Q: A phenylalanine stands on a loop between two strands of this target, a DUF3244 domain-containing protein from Bacteroidaceae. How does the starting nanobody meet it?

The target is: MKKIFLLFMGLVLFSDYAFADKNIELKTNESPVSVSQNQIPINATQSSTAIDILFLKGAVYKVIVTGAEGIVYQNEITVKTFDTVIIDISQYKSGNYNIYFYDKEGNEITGDFVL

The nanobody starts as: QVQLVESGGGLVQAGDSLRLSCAASGRTSSDYLMGWFRQALGKEREFVAVIDWSRGRTYYTDSVKGRFTISRDNAKNTVYLQMNSLKPEDTAVYYCARFDFTVDGDTLRVEDEVYWGQGTQVTVSS

This is the structural model for those sequences.
């Protein structure tokens, strides 16, 4: 992305913030902030155009994103360590979203993000 | 073929800093991870930190967050690990690694061939 393009769009003061990735806090299907949180084997970050999902352990996941109108992304995927799923959010409407990861053992990992 | 050469290891005291370097040579690609793993005596090799080459995003194992910083110099094809506030538990052989991707729809798939350096010893005395 060129610096001049961001300046022309009127984002000069926030151009660095627009490129800063936000960590998406993930929780297990146990109660939030359990005393003994297992290491969550997924790292998720949000940029202005994408959710990047880095898998830290091999597994099969069903990945679901929901917004105000329901499911906006759904995929079942077999991953290895460091496989990365990139969800294009550039066309998503502003609002609150939830992301869900379901493994074959019935575990649920959840997070949320705002556009 | 990709070759990785680590440097910067040594013997230091607890609380000291070290900076590891890993220079890559060989094939170029725009989509790969590079980073650091470590192996303490009698233990399995464990993940320390990786950086996504194209997007510059970083990921750390919990025990080094806030103390270690991974960075890159694209022009030199080099990745760095700045290790601050070193502890005896950080004592290990540190290996540089590179994971190339293939694209499969919305997914970057790690290729089976992983490139490893020969390792550099870091020893932290109490």
């Amino acid at each position: 992305m060129k610096k001049i393009f961001l300046l022309f769009m009127g984002l000069v003061l926030f151009s660095d913030y627009a490129f800063a990735d936000k960590n998406i806090e993930l929780k297990t299907n146990e109660s939030p902030v359990s005393v003994s949180q297992n290491q969550i084997p997924i790292n998720a970050t949000q940029s202005s155009t994408a959710i990047d999902i880095l898998f830290l352990k091999g597994a099969v996941y069903k990945v679901i994103v929901t917004g105000a109108e329901g499911i906006v992304y759904q995929n079942e995927i077999t991953v290895k360590t460091f496989d990365t799923v990139i969800i294009d959010i550039s066309q998503y409407k502003s609002g609150n979203y939830n992301i869900y990861f379901y493994d074959k053992e019935g575990n649920e990992i959840t997070g949320d993000f705002v556009l | 073929q990709v070759q990785l050469v680590e440097s910067g290891g040594g013997l230091v005291q607890a609380g000291d800093s070290l900076r590891l370097s890993c220079a890559a040579s060989g094939r170029t690609s725009s989509d790969y991870l590079m980073g650091w793993f470590r192996q303490a005596l009698g233990k399995e090799r464990e993940f320390v930190a990786v950086i996504d080459w194209s997007r510059g995003r970083t990921y750390y194992t919990d025990s080094v967050k806030g103390r270690f910083t991974i960075s890159r110099d694209n022009a030199k094809n080099t990745v760095y690990l700045q290790m601050n506030s070193l502890k005896p538990e950080d004592t290990a052989v540190y290996y540089c690694a590179r994971f190339d991707f293939t694209v499969d729809g919305d997914t970057l798939r790690v290729e089976d061939e992983v490139y490893w350096g020969q390792g550099t010893q870091v020893t932290v005395s109490s």

A: Every structure and binding outcome here is computed, and none is measured. Numbering runs sequentially along each chain, without an antibody scheme. The binder's L33, F37, F47, V50, F99 and V110 surround that phenylalanine, target F82. CDR3 pairs backbone to backbone with the strand carrying target T84 and I86, while two CDR2 arginines form salt bridges with target D52. Both chains have a D52; mutations always refer to the binder.

Q: What does S54N/R57T/T107I do, across CDR2 and CDR3?

A: It is predicted to strengthen binding and becomes the running best. R57 gives up salt bridges to target D21 and D52, while the smaller threonine packs against target T45 and hydrogen-bonds to target D52. I107 keeps target I77 but loses V85, and position 54 has no steady contact either way. No single mutation can take the credit.

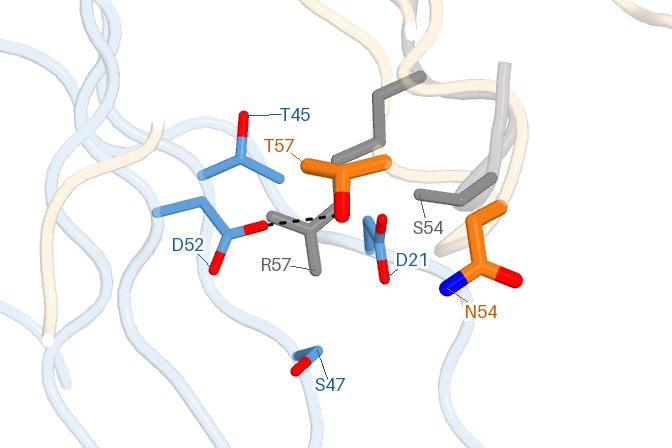
R57T and S54N with target D21, T45, S47 and D52, showing old side chains in gray, new ones in orange and the target in blue. Throughout, dashed lines are the polar contacts of just the one model drawn; the text counts only contacts that most of the models share.

Q: What about D106F in CDR3?

A: Computed binding goes down sharply. D106 pairs with the backbone of target I86, whereas the mutant cannot be placed reliably. A bulky ring may fit poorly at this strand edge.

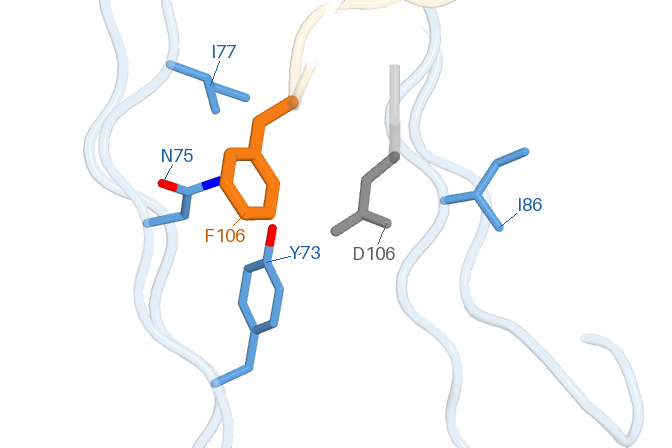
D106F overlaid on the earlier pose, with target Y73, N75, I77 and I86.

Q: And Y59F/L108H/V110H?

A: Predicted binding is about level, so the running best stays. F59 additionally touches target A44 and I53. Both histidines hydrogen-bond to target D83, but the backbone pairing with target T84 and I86 disappears. Gains and losses may cancel.

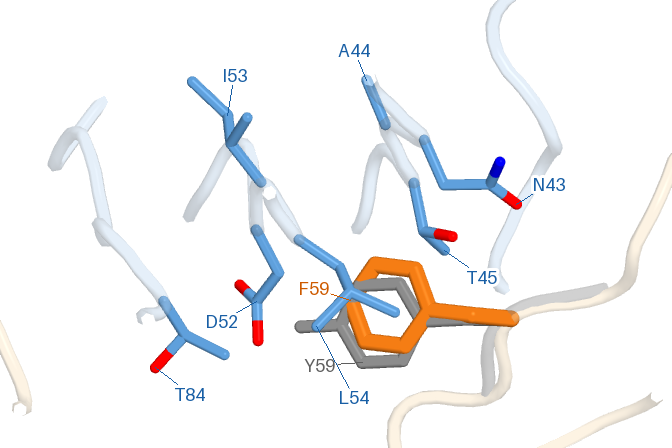
Y59F with target N43, A44, D52, I53 and L54.

Q: How does F101Y in CDR3 fare?

A: This design is predicted to bind better and is carried forward. The mutation adds only a hydroxyl, and neither ring touches the target steadily here, so the contacts leave the gain unexplained.

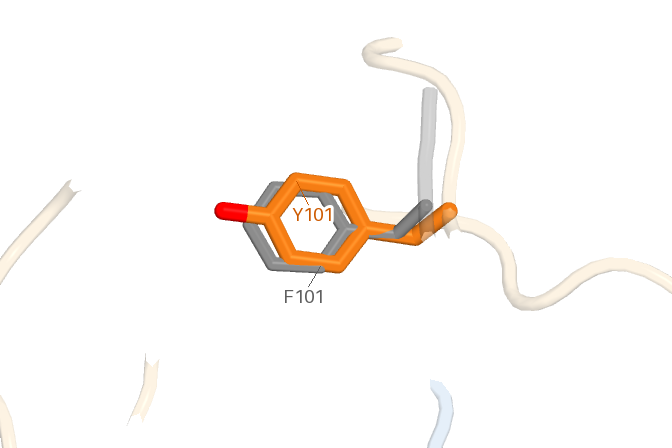
F101Y, with no target residue near enough to draw.

Q: What comes of D52R/T57R/Y101F?

A: It is predicted to weaken binding greatly. Both new arginines form salt bridges with target D52, but binder R55 loses its own, along with its contact with target I86. Three arginines may be competing for one carboxylate. F101 only grazes target F82 and T84.

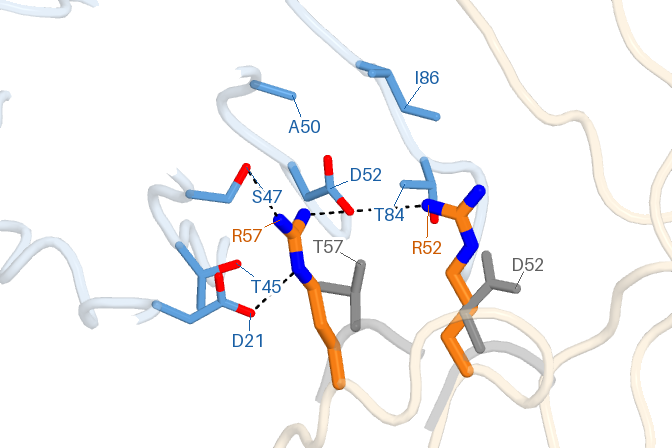
T57R and D52R with target D21, S47, D52 and I86.

Q: And F99L in CDR3?

A: Computed binding hardly moves, and F99 stays. Leucine rests against target F82 as phenylalanine does, which suggests that a nonaromatic hydrophobic side chain is enough here.

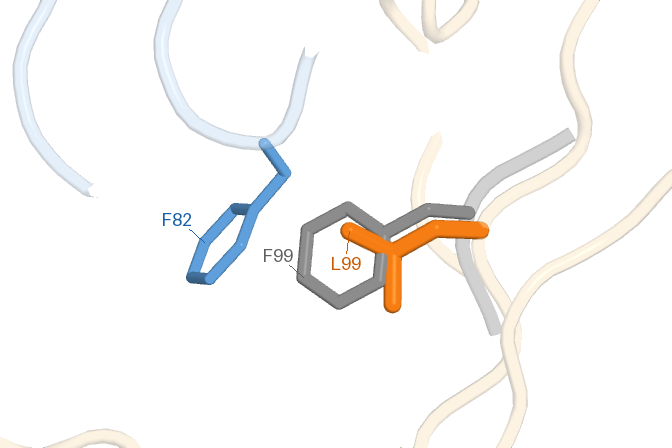
F99L with target F82.

Q: What happens with L33A/T58N, in CDR1 and CDR2?

A: The design is predicted to bind far worse, and no dependable complex emerges. In the running best, L33 lightly touches target L54, F82 and T84, and T58 makes a backbone hydrogen bond with target T45. Alanine might leave a gap, but either mutation could be responsible.

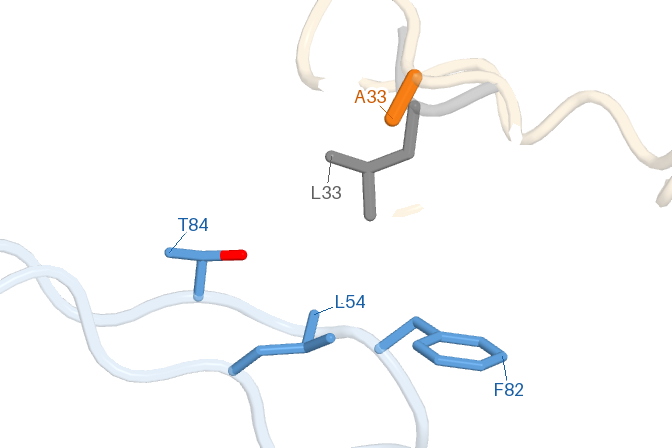
L33A overlaid on the earlier pose, with target L54, F82 and T84.

Q: How about D106G/V110S/E111Y in CDR3?

A: Computed binding goes down. Y111 gains contacts with target K80, T81 and F82. However, glycine loses D106's hydrogen bonds to target Y73 and I86, and serine trades V110's packing on target F82 for a polar contact with target D83. The losses apparently outweigh the gains.

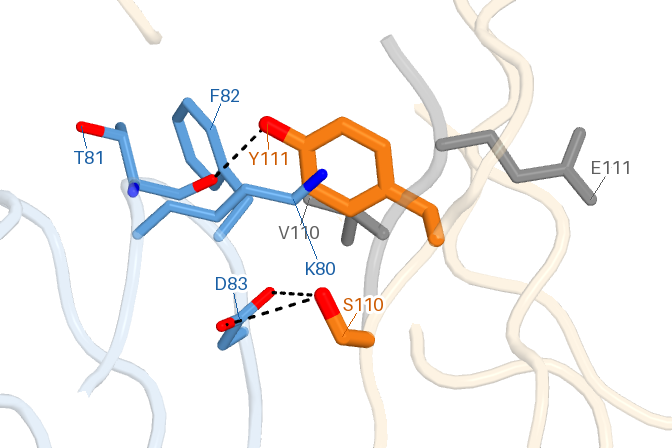
V110S and E111Y with target K80, T81, F82 and D83.

Q: What does D52R/T57R do with Y101 kept?

A: It is predicted to weaken binding, though less than with Y101F included. Both arginines again pair with target D52, and binder R55 leaves target I86. Y101 now hydrogen-bonds to target T84 and the backbone of F82. Phenylalanine lacks the hydroxyl for this, which may explain the gap between the two designs.

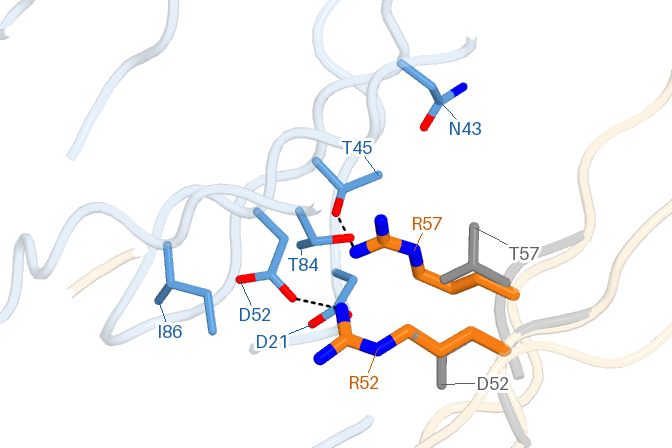
T57R and D52R with target D21, T45, D52 and I86, the old binder overlaid on the new pose.

Q: And R55I/D106Q/L108K, in CDR2 and CDR3?

A: Computed binding falls steeply. Q106 and K108 preserve the backbone pairing, but the hydrogen bond to target Y73 goes, and binder I107 leaves target I77. Isoleucine cannot replace R55's salt bridge to target D52. Strand pairing alone seems insufficient.

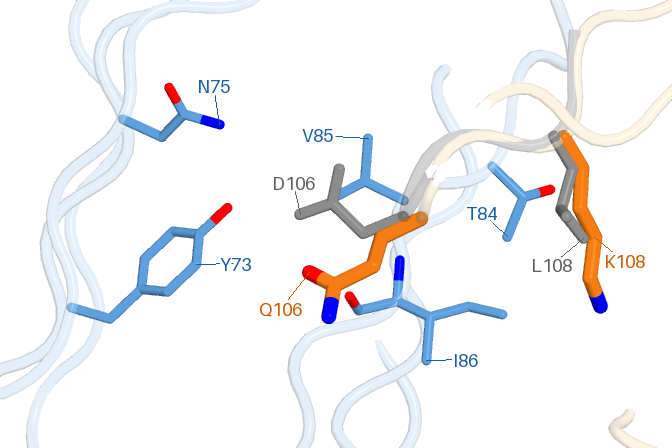
L108K and D106Q with target Y73, T84, V85 and I86.

Q: What about D112Y in CDR3?

A: This mutation is predicted to weaken binding severely, leaving the binder's placement uncertain. D112 forms a salt bridge with target K80, so losing the charge, adding bulk or both could be the cause.

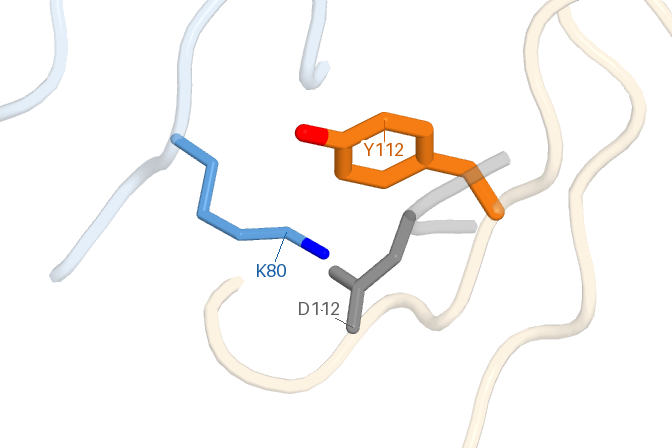
D112Y overlaid on the earlier pose, with target K80.

Q: How does I107V fare?

A: Predicted binding is essentially unchanged, and I107 stays. Both β-branched side chains lie against target I77, so isoleucine's extra carbon seems to add little.

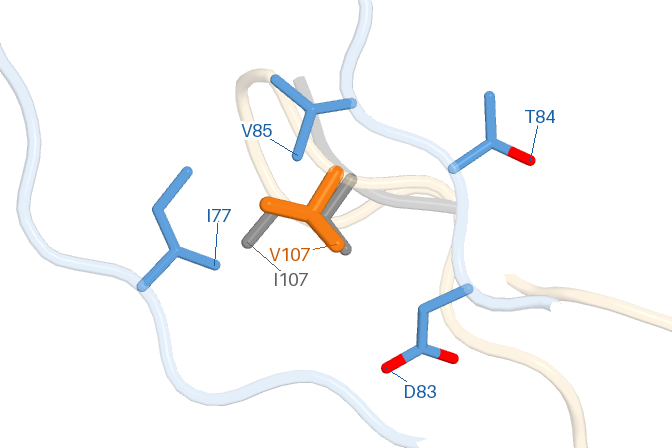
I107V with target I77, D83, T84 and V85.

Q: And R55K/R109A?

A: The design is predicted to bind worse. Lysine keeps R55's contacts with target D52 and I86. Alanine loses R109's salt bridge to target D83 and hydrogen bond to the backbone of target T78, and the bridge from binder D112 to target K80 also goes. R109A is the likelier cause, though it is not tested alone.

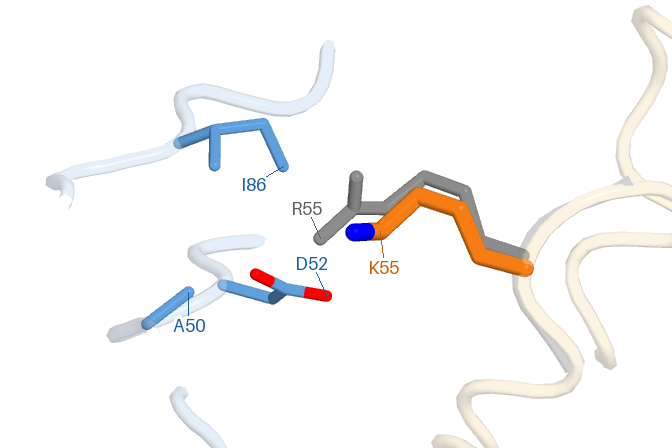
R55K with target A50, D52 and I86.

Q: What follows from F99R/V103S/D106N in CDR3?

A: Computed binding drops a long way, with no trustworthy pose to inspect. Arginine puts a charge where F99 meets target F82, and asparagine alters the residue bonded to target Y73 and I86. V103 has no steady contact to lose. Their separate effects are unknown.

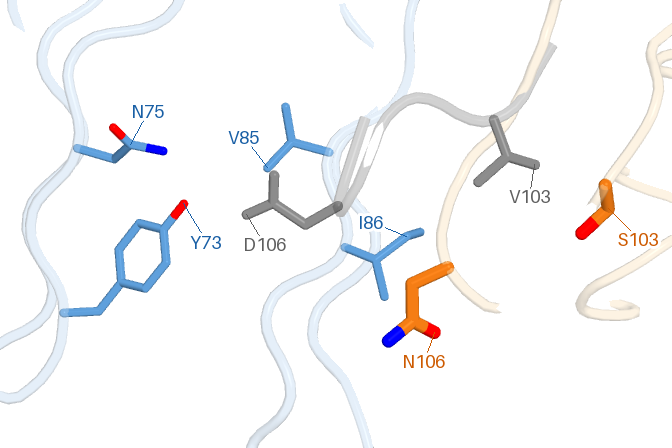
D106N and V103S overlaid on the earlier pose, with target Y73, N75, V85 and I86.

Q: How about V50W/Y59M/D112N, in CDR2 and CDR3?

A: It is predicted to bind much worse, and the model settles on no clear arrangement. Tryptophan may crowd the space near target L54, methionine replaces a ring lying on target N43, D52 and L54, and asparagine cannot form the salt bridge to target K80. Any of these could contribute.

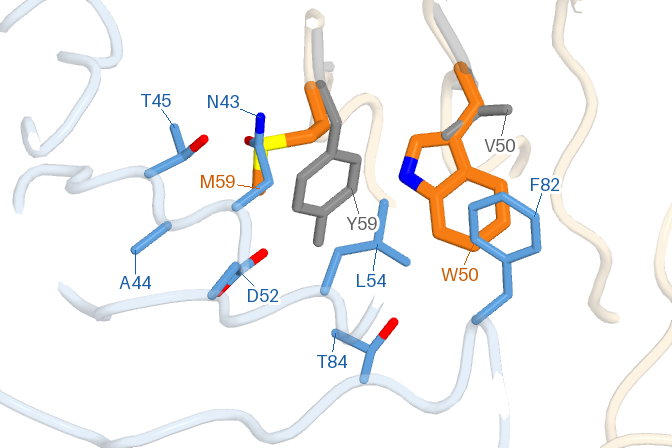
Y59M and V50W overlaid on the earlier pose, with target N43, D52, L54 and F82.

Q: What does D52L/I107T do?

A: Computed binding goes up, making this the running best. The pose shifts: binder L33 and V50 close on target F82 again, and T107 touches both target I77 and V85. L52 merely brushes target D52 and T84. Swapping an acid near target D52 for a neutral residue may ease repulsion without adding a rival to R55, but the two mutations are not tested separately.

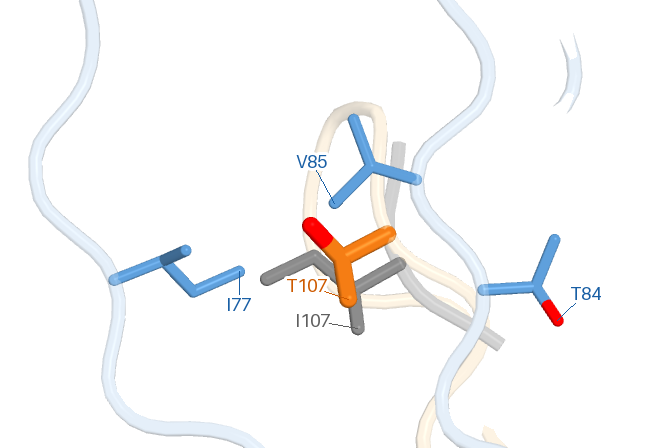
I107T with target I77, T84 and V85.

Q: And Y101F/T107I/E111L in CDR3?

A: It is predicted to weaken binding substantially, and the pose moves. Position 101 loses its hydrogen bonds to target F82 and T84, settling on target L13 and Y17 instead. Residue 107 exchanges target I77 and V85 for D83, and residue 111 drifts from target K80 toward L6. The missing hydroxyl plausibly contributes.

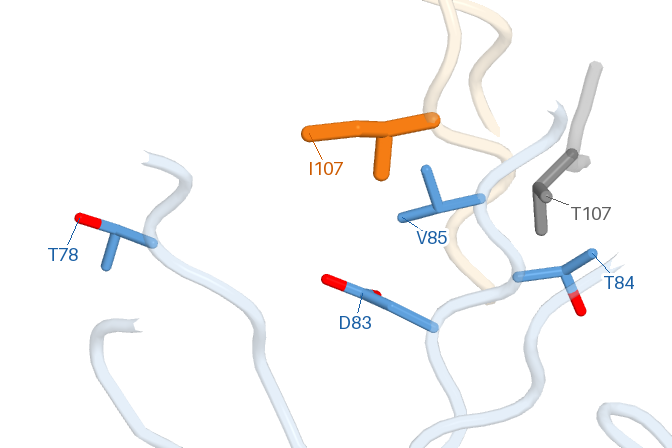
T107I with target T78, D83, T84 and V85, the old binder overlaid on the new pose.

Q: Which design is best overall?

A: The one carrying D52L/S54N/R57T/F101Y, with position 107 back at threonine. It is predicted to bind far better than the start, with a confidently modelled interface.

Its sequence is: QVQLVESGGGLVQAGDSLRLSCAASGRTSSDYLMGWFRQALGKEREFVAVILWNRGTTYYTDSVKGRFTISRDNAKNTVYLQMNSLKPEDTAVYYCARFDYTVDGDTLRVEDEVYWGQGTQVTVSS

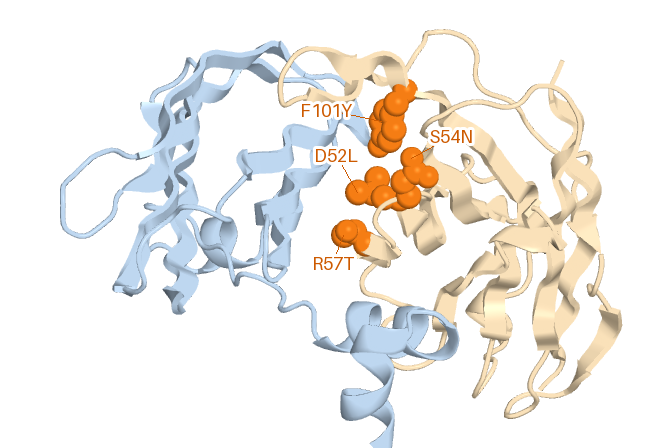
The whole final complex, with the target pale blue, the binder pale orange and side chains that differ from the start as orange spheres.

Q: What does this target want from a binder?

A: The predictions favor a hydrophobic pocket around target F82, built from binder L33, F37, V50, F99 and V110, with leucine tolerated at 99. Tyrosine is preferred at 101, probably for its hydrogen bonds to target F82 and T84. Binder D106 and L108 pair with the target strand at I86 and T84, and a β-branched residue at 107 covers target I77.

Around this core, the predictions favor one charged partner for each target charge: R55 for D52, R109 for D83 and D112 for K80. In CDR2, the best design has neutral residues at 52 and 57 and an aromatic ring at 59 against target L54. They argue against extra arginines around target D52, phenylalanine at 106 and tyrosine at 112. Shrinking L33 or R109, enlarging V50 and putting a charge at 99 also look risky, though that evidence comes only from combined mutations.